Tuning a minibinder against a SUKH-1 family protein

The binder covers a mixed surface on its target, an SMI1/KNR4 family (SUKH-1) protein from Flavobacteriaceae. A glycine-rich loop lies beside a hydrophobic patch of phenylalanines and isoleucines, with glutamates scattered around both. The binder is an 80-residue chain with three helices, and at the start its second and third helices make most of the contacts.

Target sequence: MIKYEYLKEFEGNSGITSEKLSFLKLPERLPEDYIELLKQFNGGEGEVGEEYLVLHKADELIEINKDIEIAKFDKNIFVIGSNGGGEFVAIDFRNEKPIYILIPFIFEYDAIIELGSNIDELFERIYTVGFFE

Starting binder sequence: QEPTEEEKEILEEVLELMDILAEVYEGKLKGRKKGERKAEKKLLKNIAKLRHAVPESLLEEIREKRREQREERKEVRRRR

In silico complex, binder last:
Amino acid sequence: MIKYEYLKEFEGNSGITSEKLSFLKLPERLPEDYIELLKQFNGGEGEVGEEYLVLHKADELIEINKDIEIAKFDKNIFVIGSNGGGEFVAIDFRNEKPIYILIPFIFEYDAIIELGSNIDELFERIYTVGFFE
Amino acid sequence: QEPTEEEKEILEEVLELMDILAEVYEGKLKGRKKGERKAEKKLLKNIAKLRHAVPESLLEEIREKRREQREERKEVRRRR
């Protein structure tokens, strides 16, 4: 559960219904905690601590990932948001356990920053230490 | 090798967008208007074109500029 204090300046959109989510053909490997987040907030943006966070709406995800051609770089990375400043927030499926990461818009493995292994850790990391530690 | 005129235009547009994004990001941290996303949307539309159209050496220049911007952000945060 994301602590309320982490969300005070984050403007989340209304959650997506399970019915609408079922039509969107999102990757089945998306972590359950991210899917539950979409049902709570269907994307949104705002300040989390001293950082800015954008989470994309569920119905934008497929087109965004297609348009930026993330799969041509690595088929096991799926973009879910950004920091509003040229870095994407993504889910990294390259290993056994999915990890939330920050990756620059000009994709580069050496520039990937691991943010956390679940949504709670993601928000805590951003709130307490930021993206660039 | 010299980039083509089209490649130069794409590179210049992306570099301009990167500068705009850095400014928007700083503005959002300092009382900027919420929801100003024009630069990011333009960048999203051009990222694939950039990676296809320009030589790797120009992509590396862009990467280096972003690394410098990241280091500047780290320095600001450490000073408080």

All the structures and binding effects described here are computed estimates, and only experiments could confirm them. Each trial makes one edit to the binder and compares the result with the current lead, the best design so far, which is initially the starting sequence.

Trial 1 is E40G, in the binder's second helix, where E40 hydrogen bonds to the target's S82. The edit is computed to be unfavorable, and the binder no longer settles into a reliable predicted position. Glycine has no side chain to make that bond and also tends to loosen helices, so either effect could contribute.

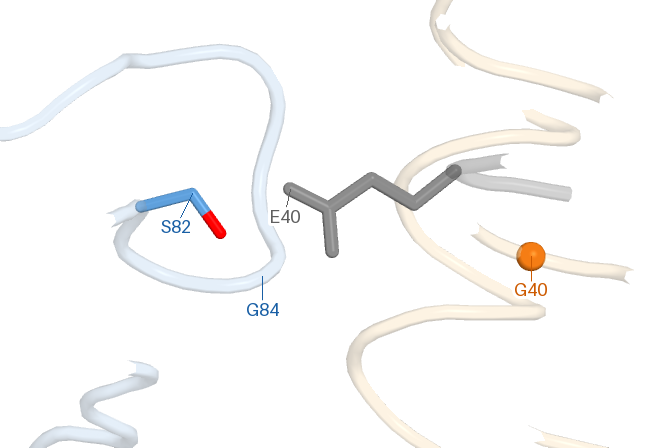
E40G beside target residues S82 and G84, with the old side chain in gray, the new residue in orange and the target's residues in blue. Only one of the repeated predictions is pictured each time, with dashes for its possible hydrogen bonds; the text goes by what most predictions agree on, which may be fewer bonds.

In trial 2, I47K replaces an isoleucine in the same helix that rests against the target's F88 and F105. This design comes out behind in the prediction, with its placement on the target uncertain. The likely problem is that lysine brings a charge into an aromatic patch, where it would be poorly solvated.

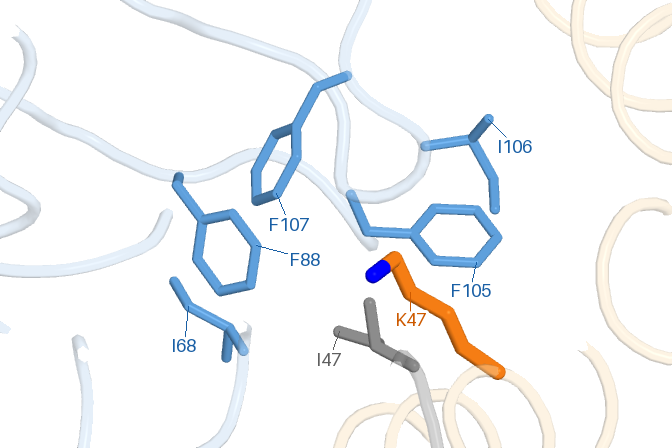
I47K with target residues I68, F88, F105, I106 and F107.

Trial 3 tests R63E in the third helix. R63 lies against the target's I106, forms a salt bridge with E108 and hydrogen bonds to the backbone of F107. The charge reversal is computed to be unfavorable, and no dependable binding arrangement emerges. A glutamate here would plausibly be repelled by the target's E108.

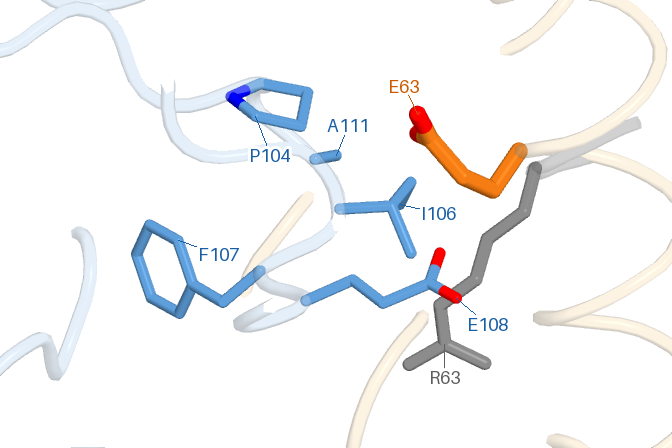
R63E near target residues I106, F107 and E108.

Trial 4, L44F, enlarges a second-helix leucine that contacts the target's F88. The prediction is essentially unchanged, so leucine stays. The ring reaches the target's H56, I64 and I68 as well as F88, while the binder's I47 loses its own contact with F88. There seems to be room for a bigger hydrophobic group, but the gain may be offset by its neighbor's loss.

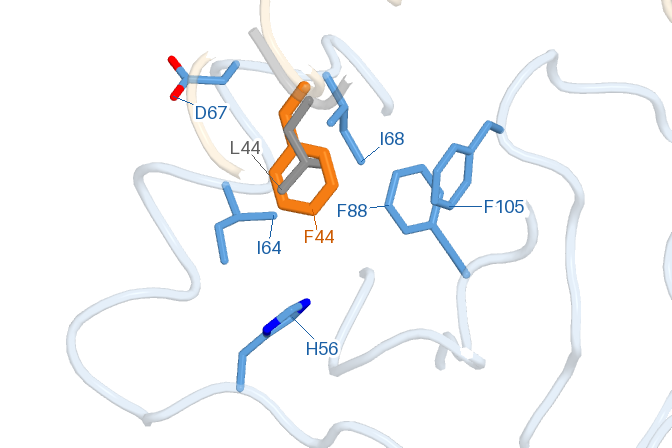
L44F among target residues H56, I64, I68 and F88.

R37H is the edit in trial 5. From the second helix, R37 forms a salt bridge with the target's E45 and leans on V54. The variant comes out level with the current lead and is not kept. Histidine only grazes E45, which suggests that this salt bridge adds little to predicted binding.

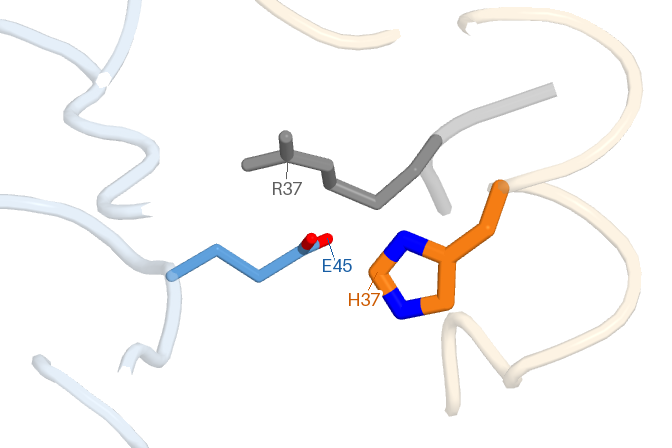
R37H and target residue E45, with the old binder overlaid on the new pose.

Trial 6 makes R51K at the end of the second helix, where R51 hydrogen bonds to the backbones of the target's I68 and F105 and touches F107. The computed effect is neutral, and arginine remains. Lysine keeps the bond to F105 and lies against I106, so another long, positive side chain appears to serve about equally well.

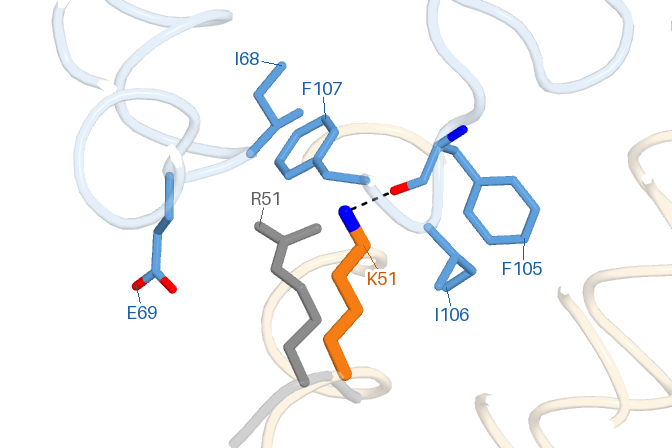
R51K with target residues I68, F105, I106 and F107.

In trial 7, K74V shortens a third-helix lysine that rests on the target's F132. It comes out neither ahead nor behind in the prediction and is set aside. Valine still touches F132, so that contact probably relies on the side chain's hydrocarbon portion more than its charge.

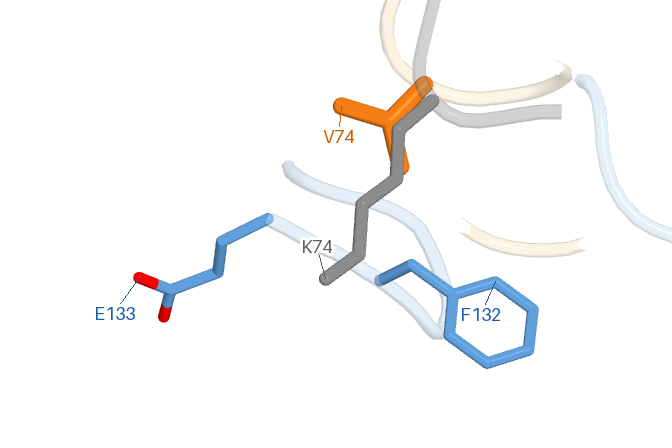
K74V next to target residues F132 and E133.

Trial 8 introduces E36I in the second helix, at a glutamate with no consistent target contact. The edit is computed to be favorable, and this design becomes the current lead. Isoleucine nestles against the target's Y52 and G84. Elsewhere, the binder's I47 trades contact with F88 for I68, R70 reaches A111, and R77 bonds to the backbone of V129. The likely benefit is a nonpolar side chain covering a tyrosine ring and a glycine, in place of an unpartnered negative charge near an acidic surface.

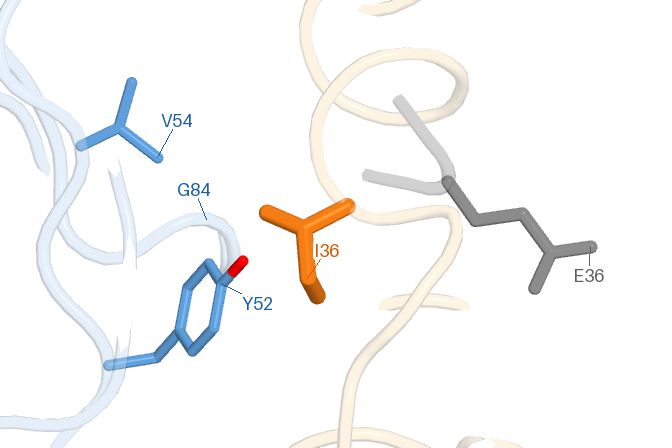
E36I with target residues Y52, V54 and G84.

Trial 9, R32Y, changes an arginine in the loop between the binder's first two helices that has no steady partner on the target. The design comes out behind in the prediction, so R32 stays. Tyrosine finds no steady partner either, and the contacts do not explain the decline.

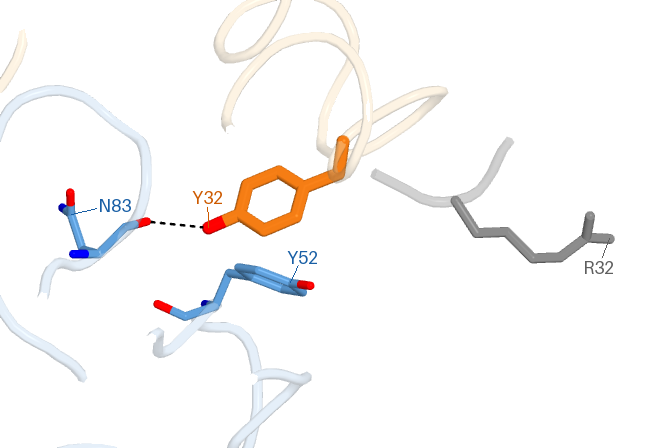
R32Y and target residues Y52 and N83, with the old binder overlaid on the new pose.

Trial 10 makes R66N in the third helix. R66 forms a salt bridge with the target's E87 and hydrogen bonds to the backbone of G85. The edit comes out ahead in the prediction and joins E36I in the current lead. Asparagine keeps a hydrogen bond to E87. The second helix's contacts also shift, with L44 gaining the target's F105 while losing I64, and I47 and A48 losing I68 and E69, respectively. A compact polar group may fit better beside the glycine-rich loop, especially as the binder's R70 already offers E87 a positive charge.

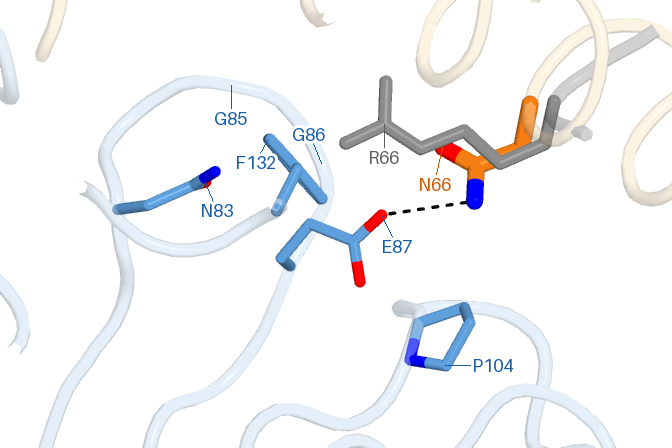
R66N near target residues G85, G86, E87 and P104.

In trial 11, Y25A removes a ring from the first helix. Y25 hydrogen bonds to the target's E51 and to the backbones of Y52 and N83, and also lies against G85. The computed result is about the same, and tyrosine is retained. Alanine merely brushes E50, so the tyrosine's many contacts apparently bring little net benefit.

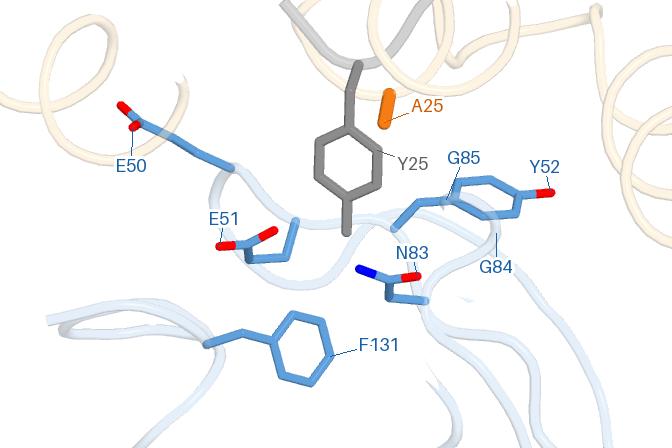
Y25A with target residues E50, E51, Y52, N83 and G85.

Trial 12 is M18Y, at a first-helix methionine that makes no lasting contact with the target. The substitution is computed to be favorable and is carried forward. Tyrosine only skims the target's G85, G86 and F105, but the binder's L21 now touches G84 and E40 bonds to the backbone of G85, while K74 loses contact with E133. The benefit may be indirect, with the ring helping its neighbors sit against the glycine-rich loop.

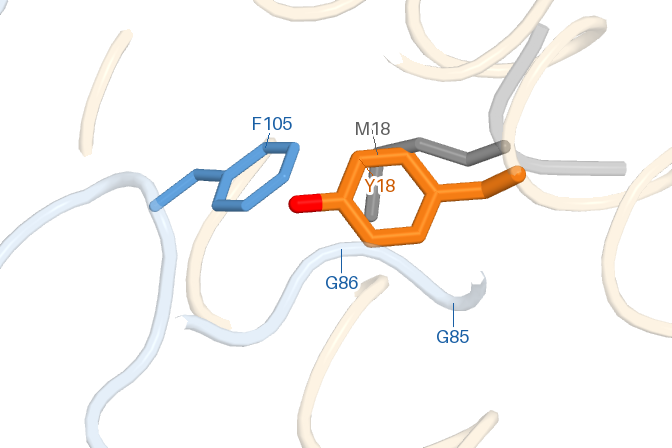
M18Y beside target residues G85, G86 and F105.

Trial 13 tests R77F near the end of the third helix. R77 forms salt bridges with the target's E50 and E51, bonds to the backbones of T128 and V129, and touches G130. The prediction hardly moves, and arginine stays. Phenylalanine lies across E50, E51, V129 and G130, so covering this surface may make up for the lost polar bonds.

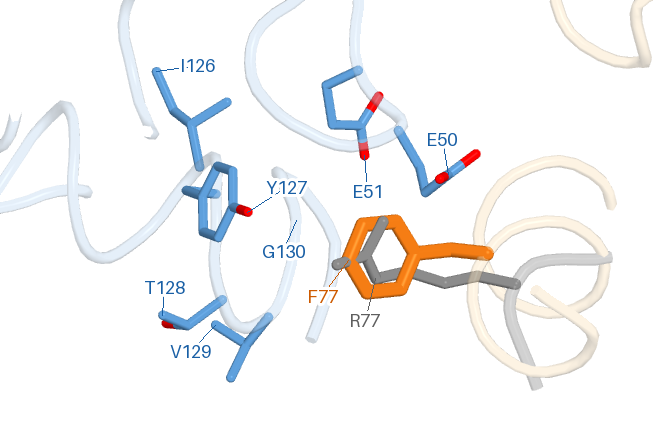
R77F with target residues E50, E51, T128, V129 and G130.

Trial 14 makes E40H. In the current lead, E40 hydrogen bonds to the target's S82 and the backbones of G84 and G85, and rests against F105. The design comes out far behind in the prediction and is dropped. Histidine keeps only the bond to S82, while the binder's R37 loses V54 and R77 loses its salt bridge with E51. Reaching the serine is evidently not enough. A carboxylate can accept hydrogen bonds from several backbone NH groups at once, which a bulky, mostly neutral ring probably cannot match.

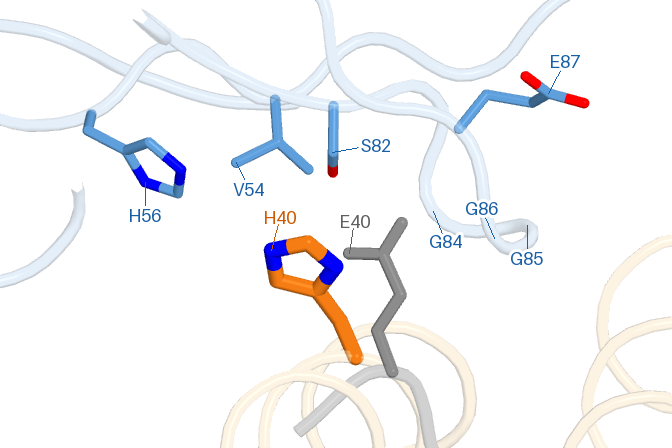
E40H with target residues S82, G84, G85 and G86.

Trial 15 tries E40D, shortening the same glutamate that holds the target's S82 and glycine-rich loop. It comes out even with the current lead, which keeps E40. Aspartate bonds to S82 and the backbones of G85 and G86, and still touches G84 and F105. Taken with the glycine and histidine results, this suggests that the carboxylate matters more than the exact length of the side chain.

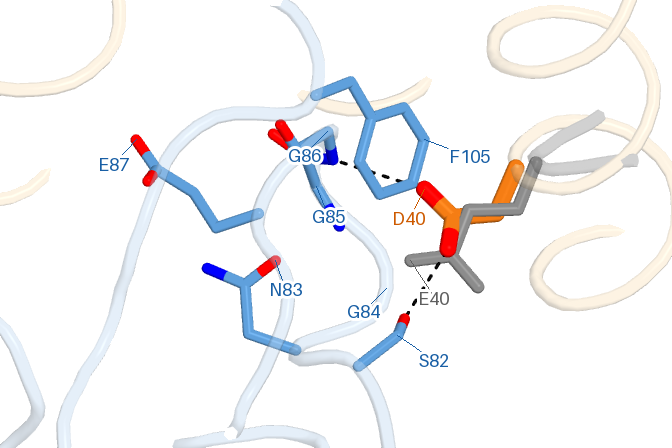
E40D with target residues S82, G84, G85, G86 and F105.

In trial 16, R70I replaces a third-helix arginine that forms a salt bridge with the target's E87, bonds to the backbone of A111 and lies along I113 and F132. The edit is computed to be strongly unfavorable, so R70 remains. Isoleucine retains only the F132 contact, and the binder's E40 loses its bond to G85. The binder's R73 takes up a salt bridge with E87, but this does not compensate. Arginine probably suits the site because it combines a long nonpolar stem with a charged tip that donates hydrogen bonds.

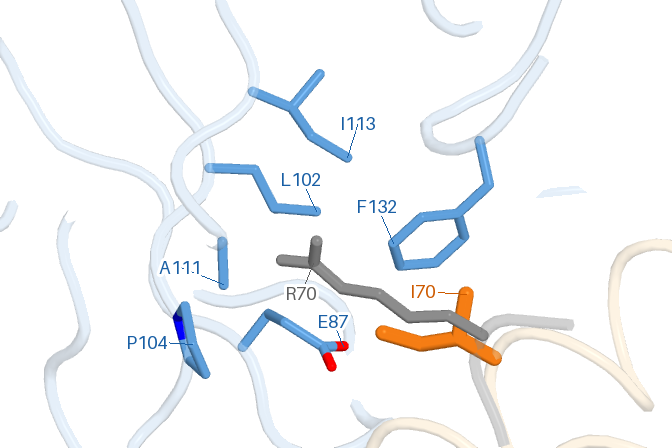
R70I among target residues E87, A111, I113 and F132.

Trial 17 is Y25H, at the first-helix tyrosine that now touches and hydrogen bonds to the target's E51. The computed outcome is a tie, and the edit is not adopted. Histidine bonds instead to the backbones of N83 and G84, while the binder's L21 loses G84 and E40 loses its bond to G85. As with alanine, the position appears tolerant of different side chains.

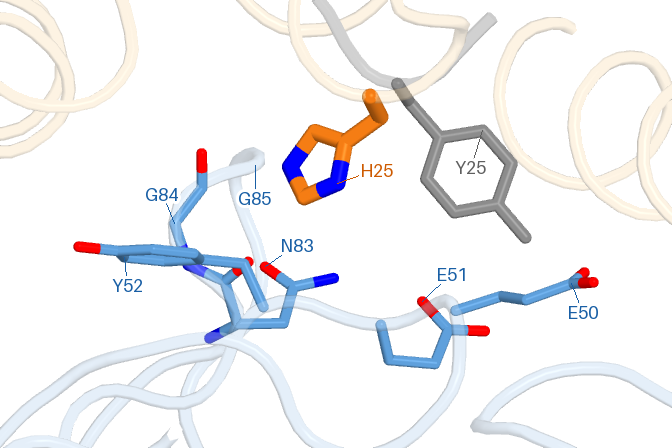
Y25H near target residues E51, N83 and G84.

Trial 18 makes R63A. In the current lead, R63 rests against the target's I106 and E108 but no longer shows its original salt bridge. Alanine comes out ahead in the prediction and is carried forward. It keeps the I106 contact, and the binder's Y18 settles onto G86, although its E60 now sits near the like-charged E108. A small, helix-favoring residue may let the surfaces fit more closely. The earlier setback with glutamate, on the starting design, therefore probably reflects the added negative charge more than the missing arginine.

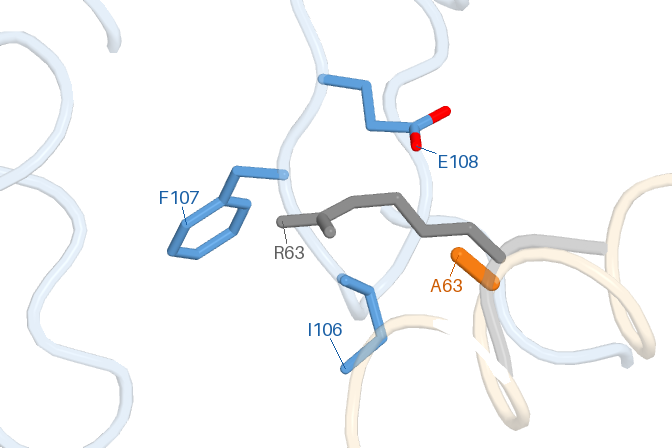
R63A with target residues I106, F107 and E108.

Trial 19, R73M, changes a third-helix arginine that leans on the target's F132. It is computed to be unfavorable and is not kept. Methionine preserves that contact, but the binder's Y18 loses G86, E40 no longer rests against G84, and R51 loses I68. The local contact does not explain the result, though removing a positive charge near an acidic target may alter how the whole binder sits.

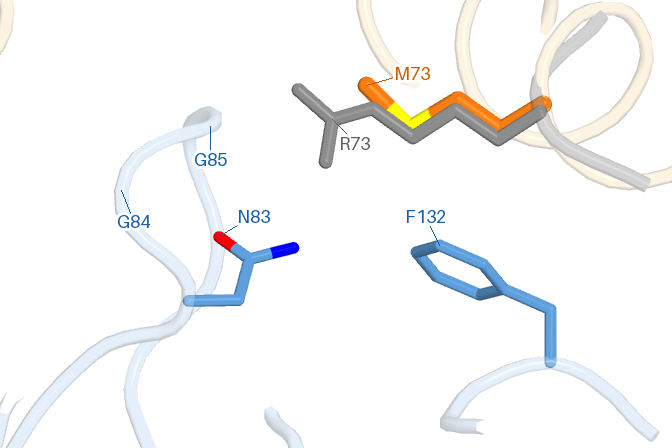
R73M with target residues N83, G84, G85 and F132.

The best design overall is the one from trial 18, carrying M18Y, E36I, R63A and R66N. It comes out far ahead of the starting design in the prediction, and its interface is modelled with confidence.

Final binder sequence: QEPTEEEKEILEEVLELYDILAEVYEGKLKGRKKGIRKAEKKLLKNIAKLRHAVPESLLEEIAEKNREQREERKEVRRRR

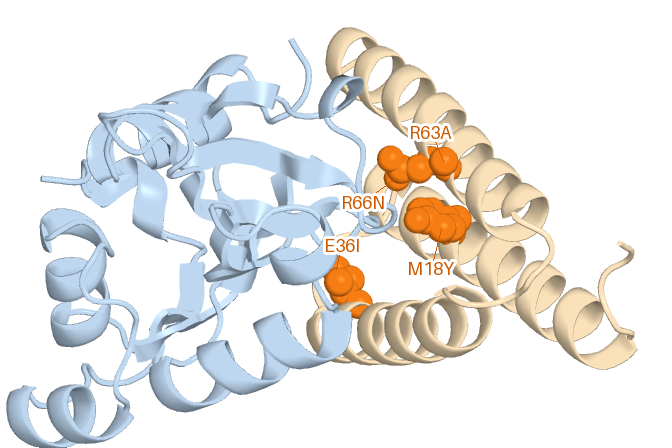
The whole final complex, with the target in pale blue, the binder in pale orange and the side chains that differ from the start as orange spheres.

For this target, the predictions favor a binder with two polar anchors. One is a carboxylate at binder position 40, either glutamate or aspartate, bonding to the target's S82 and glycine-rich loop. The other is arginine at position 70, reaching the target's E87 and the backbone of A111. They also favor nonpolar side chains at binder positions 44 and 47 over the patch around the target's F88, F105 and I106, and isoleucine at 36 against Y52 and G84. Tyrosine at 18 and the compact asparagine at 66 and alanine at 63 each improve predicted binding, while positions 25, 37, 51, 74 and 77 tolerate the substitutions tried without gaining from them.

The predictions argue against glycine or histidine at 40, isoleucine at 70, lysine in the hydrophobic patch at 47 and glutamate facing the target's E108 at 63. They also favor keeping the binder's R32 and R73, although direct contacts do not show why.